# What a Phage Tail Protein Asks of a Small Helical Binder

## The target and its site

Our target is a phage tail protein from Comamonadaceae, or perhaps one domain of it. Phage tails help deliver the viral genome into bacteria. Against it we have an 84-residue minibinder, altered step by step. Each candidate was compared with the best design so far, which I'll call the reference. The structures and the binding changes alike came from a computational model judging predicted interfaces; nothing here was measured.

Target sequence: MNGRRAVAVPLQEAIKRAGGDVTTLHLMKPRTGDLRGLLLAEVLQMKADTMAALIPRISVPTLIKSEVEDLDPADLVACSVEVASFLVPKAALDSLPA

Starting binder sequence: MKMTEEEAVREFEEFARRNPGFDREQLRQLRAAFRRLVEENREERARGIGAALEAIYRYMYPILSRSTREFLSLIRRIVRRIAS

Predicted structure:
């Protein structure tokens, strides 16, 4: 993760690919361009169509829309929460009570 | 404190009733996701998700719509109760 903030999401159900299953998905912190055309409210509401548009823009390995649509629901929730957490400034996260 | 399937269904149905603009199919998928967390005995993962949701809610509260506040509150309640 070449200095860009990222999070690893271990998958409950691996993504099946010809070159080998993906068992962990890395999500990079979205840049402004990655959020183009998407509504913040829909990201926070974990809207499936919004996440299917966003995740391909920030995932490692890069997923296509159909792969995001086929994610196990628990994996989609985990990804959605991690993405939403990137929208909270790190300083604000560090200042919250335990 | 463990949430039963019946309690989870009731929580999501009440939310859907108060917030008819939300996609009911997506709400069913979210309920299935939380059922999967319970079935997989992922209490630590659920706890981590809960901490992140708390931070999101507290930091973003002033800019959240009522429906988004209610949605996040529902998910926070569900996650806090998974396999406690």
């Amino acid at each position: 993760m070449n200095g860009r903030r990222a999070v690893a999401v271990p998958l409950q159900e691996a993504i099946k690919r010809a070159g080998g299953d993906v068992t962990t998905l890395h999500l990079m912190k979205p840049r402004t361009g990655d959020l183009r055309g998407l509504l913040l409210a829909e990201v926070l509401q974990m809207k499936a169509d919004t996440m299917a548009a966003l995740i391909p823009r920030i995932s490692v390995p890069t997923l296509i829309k159909s792969e995001v649509e086929d994610l196990d629901p628990a994996d989609l929730v985990a990804c959605s929460v991690e993405v939403a957490s990137f929208l909270v400034p790190k300083a604000a996260l560090d200042s919250l009570p335990a | 404190m463990k949430m039963t399937e019946e309690e989870a269904v009731r929580e999501f149905e009440e939310f859907a009733r108060r917030n008819p603009g939300f996609d009911r199919e997506q709400l069913r998928q979210l309920r299935a996701a939380f059922r999967r967390l319970v079935e997989e005995n992922r209490e630590e993962r659920a706890r981590g998700i809960g901490a992140a949701l708390e931070a999101i809610y507290r930091y973003m509260y002033p800019i959240l719509s009522r429906s988004t506040r209610e949605f996040l509150s529902l998910i926070r309640r569900i996650v806090r109760r998974i396999a406690s």

The target's site is mostly helical. Leucines, valines and alanines make much of it greasy, while Glu13, Asp72 and Asp75 add negative charge. In the starting model, the binder's helices 2, 3 and 4 covered this surface. Its Met60 sat against the target's Leu40, Leu44 and Leu87, and its Arg36 and Arg45 paired with the acids.

## Helices 2 and 4 on the surface

The first candidate carried Arg36Lys, in helix 2. In this binder, the mutation was predicted not to alter binding, and the reference kept its arginine. Arg36 had formed salt bridges with the target's Glu13 and Asp72 and rested on Ala74. Lys36 kept Asp72 and Ala74 but lost Glu13. Keeping the positive charge probably preserved most of what mattered.

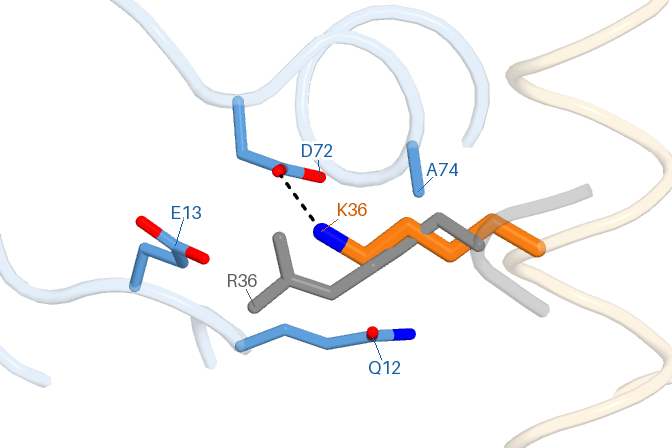
Close-up of Arg36Lys near target residues Gln12, Glu13, Asp72 and Ala74, with the old side chain gray, the new one orange and the target blue. In every panel, a dashed line is a polar contact in that particular model; the discussion ignores those that don't recur across predictions.

Next came Phe71Ile, in helix 4. Its modelled effect on target engagement was a large reduction relative to the reference, so Phe71 stayed. The phenylalanine had lain against the target's Gln45 and Met46; with isoleucine, the model found no pose it could trust. Losing the broad aromatic ring is a likely reason.

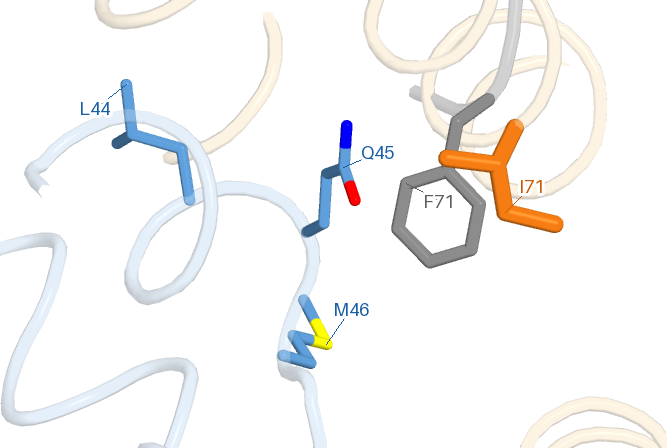
Close-up of Phe71Ile with target residues Leu44, Gln45 and Met46.

The next mutation was Gln29Tyr, in helix 2. Judged against the reference, the variant's predicted hold on the target was much firmer, and Tyr29 was carried forward. Gln29 had only grazed the target's Pro73, whereas Tyr29 settled against Leu76. Nearby, Ala32 picked up Pro73 and Leu37 picked up Ala74. An aromatic side chain probably suits this greasy patch better than a polar amide.

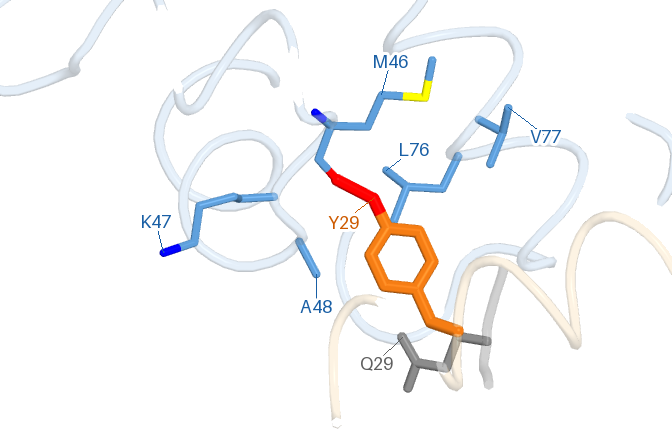
Close-up of Gln29Tyr among target residues Met46, Lys47, Ala48, Leu76 and Val77.

## The loop, helix 3 and the acidic edge

Arg42Gln changed the loop between helices 2 and 3. The variant was predicted to bind less strongly, by a plain margin, and Arg42 was kept. The arginine had both touched the target's Gln12 and hydrogen-bonded to it. Gln42 kept the touch but not the hydrogen bond, which may account for the loss.

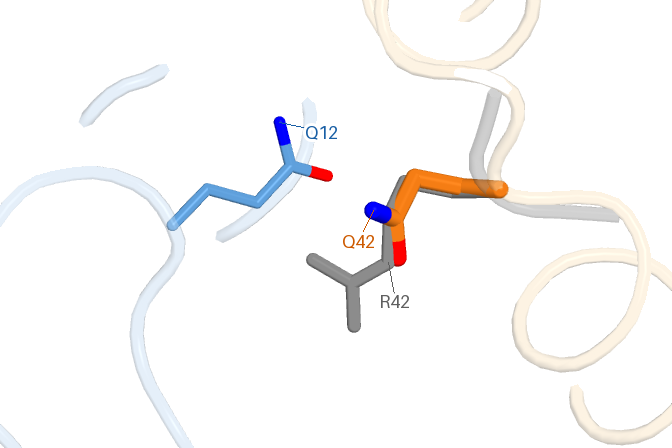
Close-up of Arg42Gln beside target residue Gln12.

Then came a pair in helix 3, Ala51Glu/Met60Leu. In this binder, the pair was predicted to reduce binding by a large margin, and neither mutation was kept. Position 51 had no steady target contact before or after. Met60 had rested on the target's Leu44 and Leu87; Leu60 kept only Leu44. That lost greasy contact may have contributed, but the two mutations can't be separated.

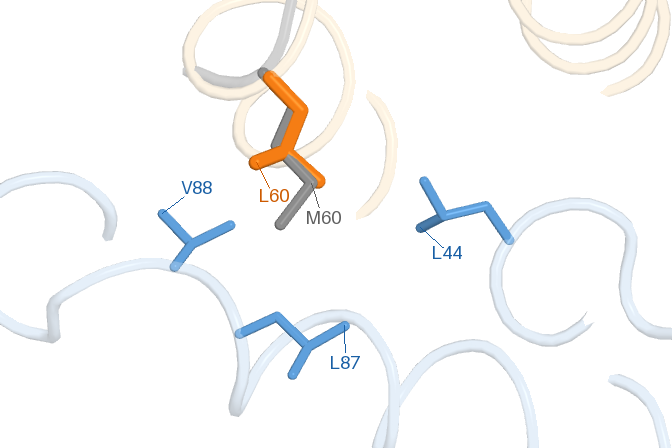
Close-up of Met60Leu with target residues Leu44, Leu87 and Val88.

Arg36Phe returned us to helix 2. The model put its effect on target engagement as greatly reduced relative to the reference, and Arg36 stayed. There, Arg36 had salt bridges to the target's Glu13 and Asp72, plus a hydrogen bond from its own backbone to Gln12. Phe36 gave no dependable pose. An uncharged ring cannot pair with two acids, a probable reason that also fits the milder result with lysine.

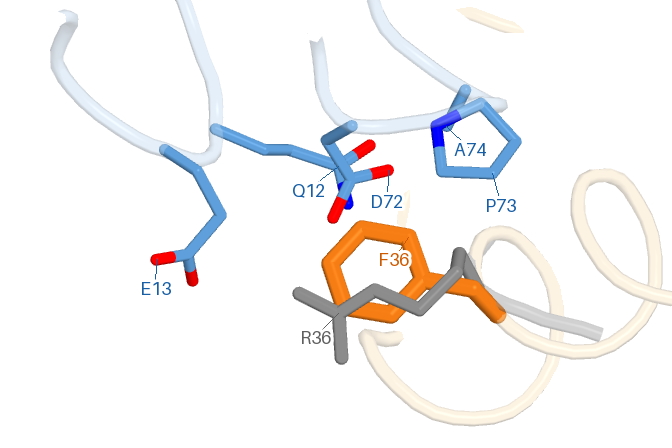
Close-up of Arg36Phe laid onto the earlier design's pose, with target residues Gln12, Glu13, Asp72, Pro73 and Ala74.

## Around Pro73 and Gln12

The next candidate joined Ala32Thr, in helix 2, to Ile75Val, in helix 4. Judged against the reference, its predicted hold was neither firmer nor looser, and both original residues stayed. Thr32 still touched the target's Pro73, as Ala32 had, and position 75 still only brushed Met46. Both swaps were small, which probably explains the quiet result.

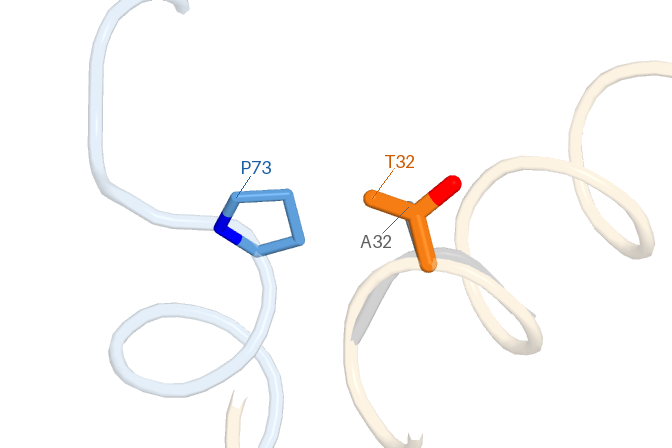
Close-up of Ala32Thr at target residue Pro73.

Glu40Arg, near the end of helix 2, followed. The variant was predicted to bind much less strongly, and Glu40 was retained. The glutamate had touched the target's Gln12 while sitting near Glu13, a like charge. On charge alone, arginine looks reasonable, yet no reliable pose emerged. The contacts don't explain why.

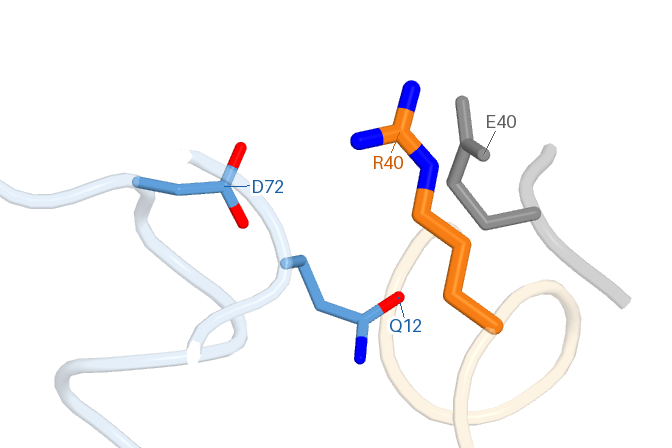
Close-up of Glu40Arg near target residues Gln12 and Asp72.

Glu40Leu/Arg45Asn changed helices 2 and 3 together. In this binder, the pair was predicted to reduce binding sharply, and it was dropped. Arg45 had reached the target's Pro10 backbone and Gln12 through hydrogen bonds and paired with Asp75. Neither new residue had a trustworthy pose. Asparagine has no charge to offer Asp75, a plausible part of the loss, though Leu40 could share the blame.

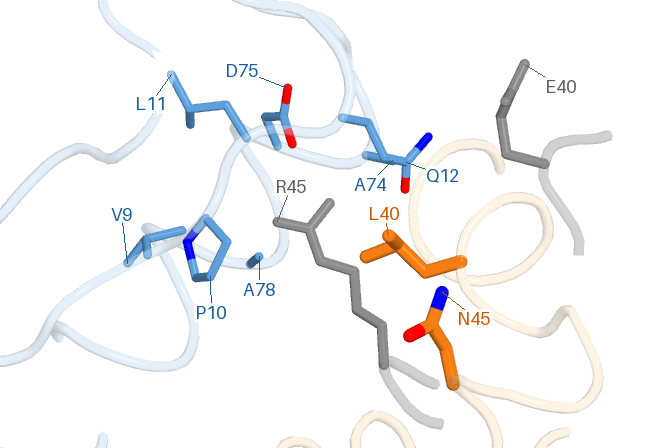
Close-up of Arg45Asn and Glu40Leu laid onto the earlier design's pose, with target residues Val9, Pro10, Leu11, Gln12, Ala74, Asp75 and Ala78.

## The face of helix 2 and the end of helix 3

Ala32Gly/Arg36Lys placed two changes in helix 2. Their modelled effect on target engagement was a large reduction relative to the reference, so neither was kept. Lys36 still paired with the target's Glu13 and Asp72, but Gly32 lost Ala32's contact with Pro73. Since lysine alone had been tolerated in the earlier background, the missing alanine side chain is a suspect, not a proven cause.

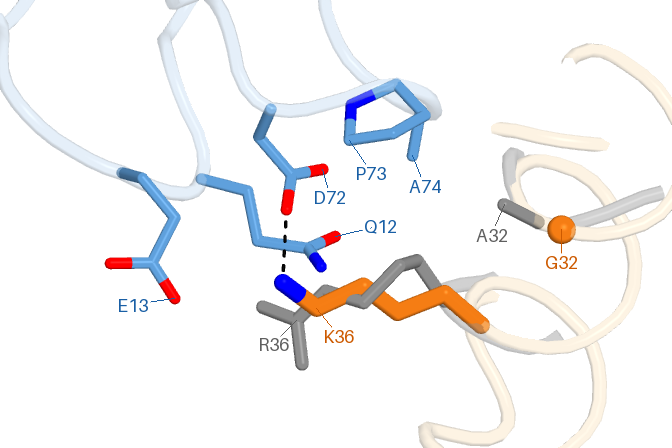
Close-up of Arg36Lys and Ala32Gly with target residues Gln12, Glu13, Asp72, Pro73 and Ala74.

Ala33Tyr/Thr68Met spanned helices 2 and 4. Judged against the reference, the variant's predicted hold was much looser, and both mutations were left behind. Tyr33 kept the target's Val77 and added Ala78, but lost Pro73. Met68 gave up Thr68's hydrogen bond to Gln45 for contacts with Gln45 and Met46. Tyrosine's bulk may have disturbed the fit, since Phe22 and Gln26 also lost target contacts, but the pair hides the cause.

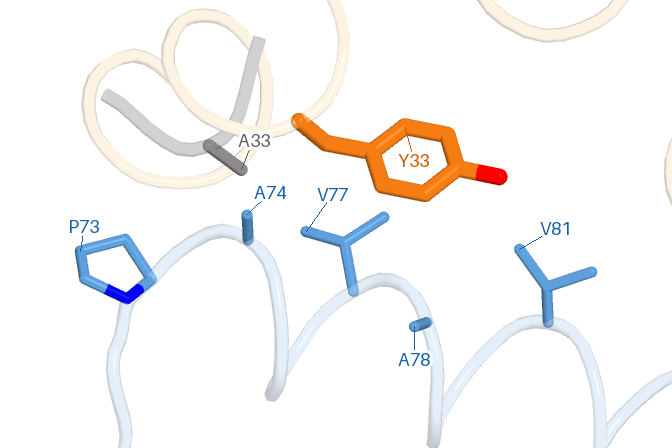
Close-up of Ala33Tyr among target residues Pro73, Ala74, Val77, Ala78 and Val81.

Ile63Arg sat near the end of helix 3. The variant was predicted to bind much less strongly, and Ile63 stayed. Isoleucine had only skimmed the target's Leu40; arginine held no steady contact at all. A charge is probably a poor match for that greasy neighbor.

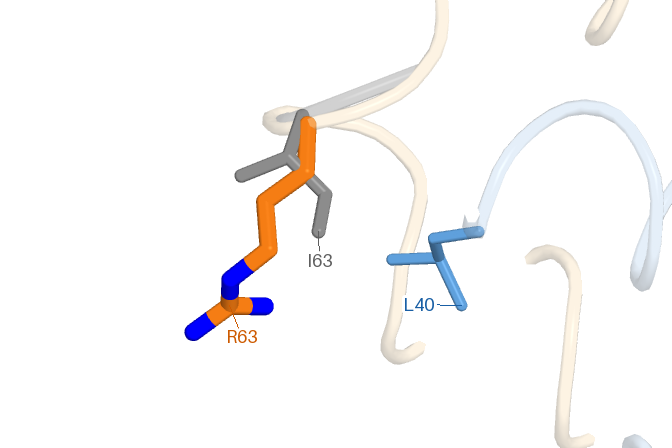
Close-up of Ile63Arg near target residue Leu40.

Ala33Asn tested position 33 by itself. In this binder, the mutation was predicted to reduce binding by a large margin, and Ala33 remained. Asn33 kept the target's Pro73 but lost Val77, and Tyr29 also came away from Leu76. A polar side chain probably sat poorly on this greasy stretch.

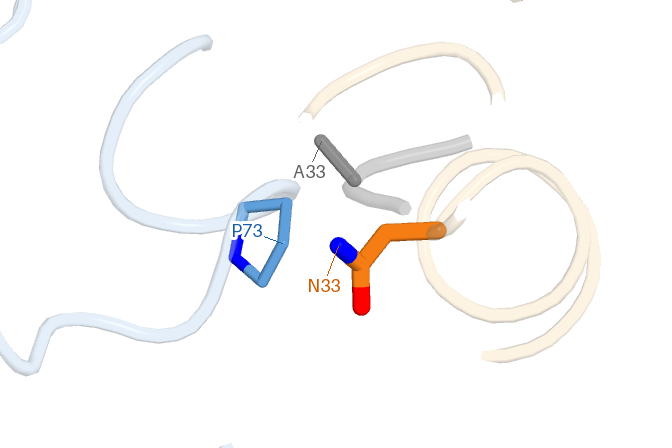
Close-up of Ala33Asn at target residue Pro73, with the old binder laid onto the new pose.

Gln26Thr/Ala33Gly again altered helix 2. The modelled effect on target engagement was greatly improved relative to the reference, and both mutations were carried forward. Thr26 kept the target's Lys47 and its side chain gained a hydrogen bond to the backbone of Ala48. Gly33 only grazed Pro73, Ala74 and Val77, while Tyr29 gained Val77. The new hydrogen bond may have helped, but the pair doesn't show which mutation mattered.

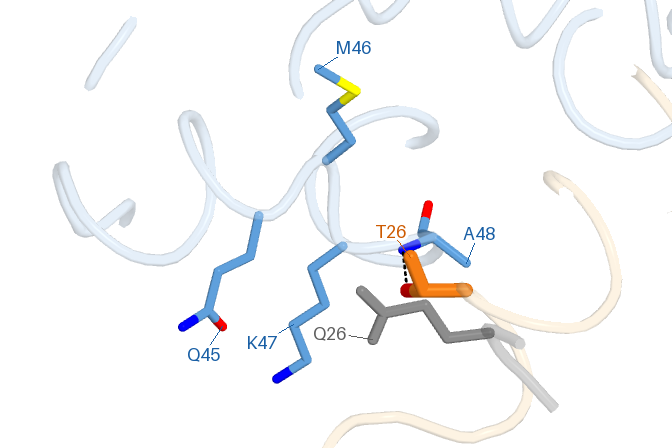
Close-up of Gln26Thr with target residues Gln45, Met46, Lys47 and Ala48.

## Around Pro10, Asp75 and Glu13

Arg45Met/Ala52Arg changed helix 3 twice. Judged against the reference, the variant's predicted hold was neither firmer nor looser, and neither mutation was adopted. Met45 lost the hydrogen bonds to the target's Pro10 backbone and Gln12, and the salt bridge to Asp75. Meanwhile, Arg52 formed a salt bridge with Glu82. One gained charge pair may have offset the other's loss.

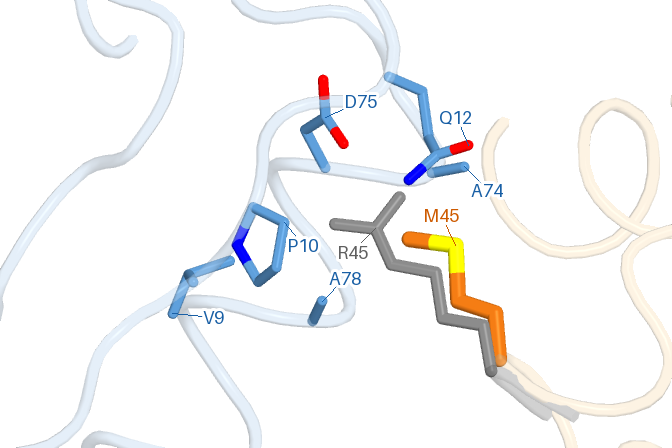
Close-up of Arg45Met with target residues Val9, Pro10, Gln12, Ala74, Asp75 and Ala78.

Glu40Arg now appeared in the newer background. The variant was predicted to bind about as strongly as the reference, which kept Glu40. Here the glutamate had barely met the target's Gln12, and Arg40 formed a salt bridge with Glu13. Opposite charges explain the pairing, but not why it brought no predicted gain, or why the same mutation fared so differently before.

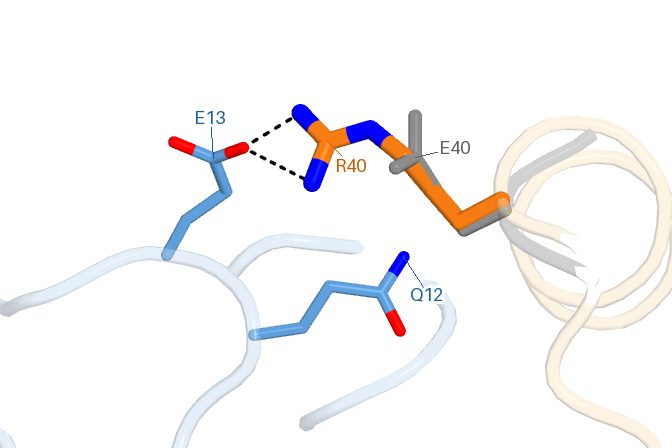
Close-up of Glu40Arg with target residues Gln12 and Glu13.

Arg45Tyr/Leu64Asn paired helix 3 with the loop after it. In this binder, the pair was predicted to reduce binding by a large margin, and it was not kept. Tyr45 still hydrogen-bonded to the target's Pro10 backbone and to Asp75, but it lost the salt bridge and Gln12. Position 64 barely met Leu44 either way. The lost charge pair is a likely contributor, though Asn64 came along too.

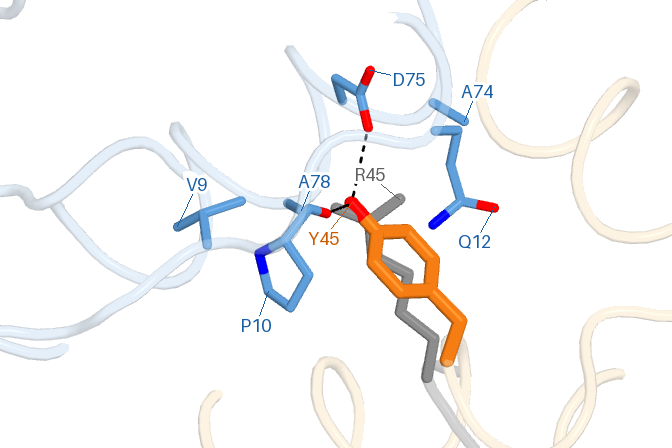
Close-up of Arg45Tyr with target residues Val9, Pro10, Gln12, Ala74, Asp75 and Ala78.

## The final complex

The overall best was therefore the Gln26Thr/Ala33Gly candidate, which also carried Gln29Tyr. It was predicted to bind far better than the starting design, with a confidently modelled interface. Tyr29 now touched the target's Ala48, Leu76 and Val77 and hydrogen-bonded to Ser80 and the Met46 backbone.

Final binder sequence: MKMTEEEAVREFEEFARRNPGFDRETLRYLRAGFRRLVEENREERARGIGAALEAIYRYMYPILSRSTREFLSLIRRIVRRIAS

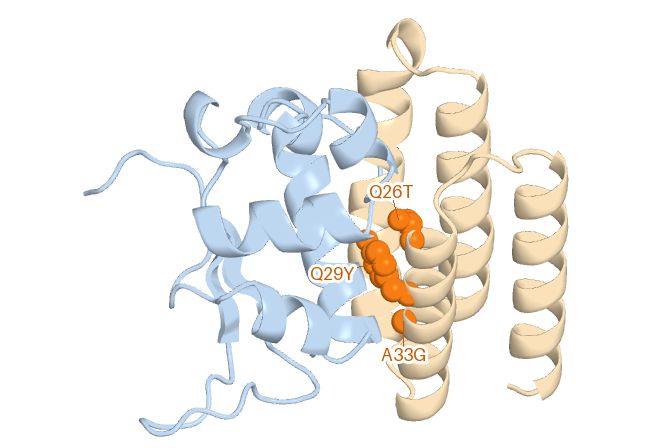
The whole final complex, with the target pale blue, the binder pale orange and the side chains that differ from the start shown as orange spheres.

## What this target wants from a binder

The predictions favored a greasy, closely fitted helix 2 with positive charge at its acidic edge. Position 29 favored tyrosine, the clearest single gain. Position 36 wanted a positive charge facing the target's Glu13 and Asp72: lysine alone matched arginine, while phenylalanine fared far worse.

Position 33 seemed to want something small. Asparagine alone was costly, tyrosine did poorly alongside Met68, and glycine did well, though only tried in company with Thr26. That threonine, with its hydrogen bond to the Ala48 backbone, is worth keeping, though its own share is unknown. At position 32, alanine or threonine could meet Pro73; glycine is a doubtful choice.

On helix 4, keep the aromatic ring of Phe71 against Gln45. On helix 3, keep Ile63 greasy and prefer Met60 near the target's leucines, remembering that Leu60 was tried only with Glu51. Arg45 looks valuable beside Asp75, although methionine held level when Arg52 came with it. In the loop, Arg42 was favored over glutamine at Gln12.

Position 40 remains unsettled, because arginine's outcome depended on the background. What the predictions say to avoid is clearer: removing the charge at position 36, placing charge at position 63, or putting a polar side chain at position 33.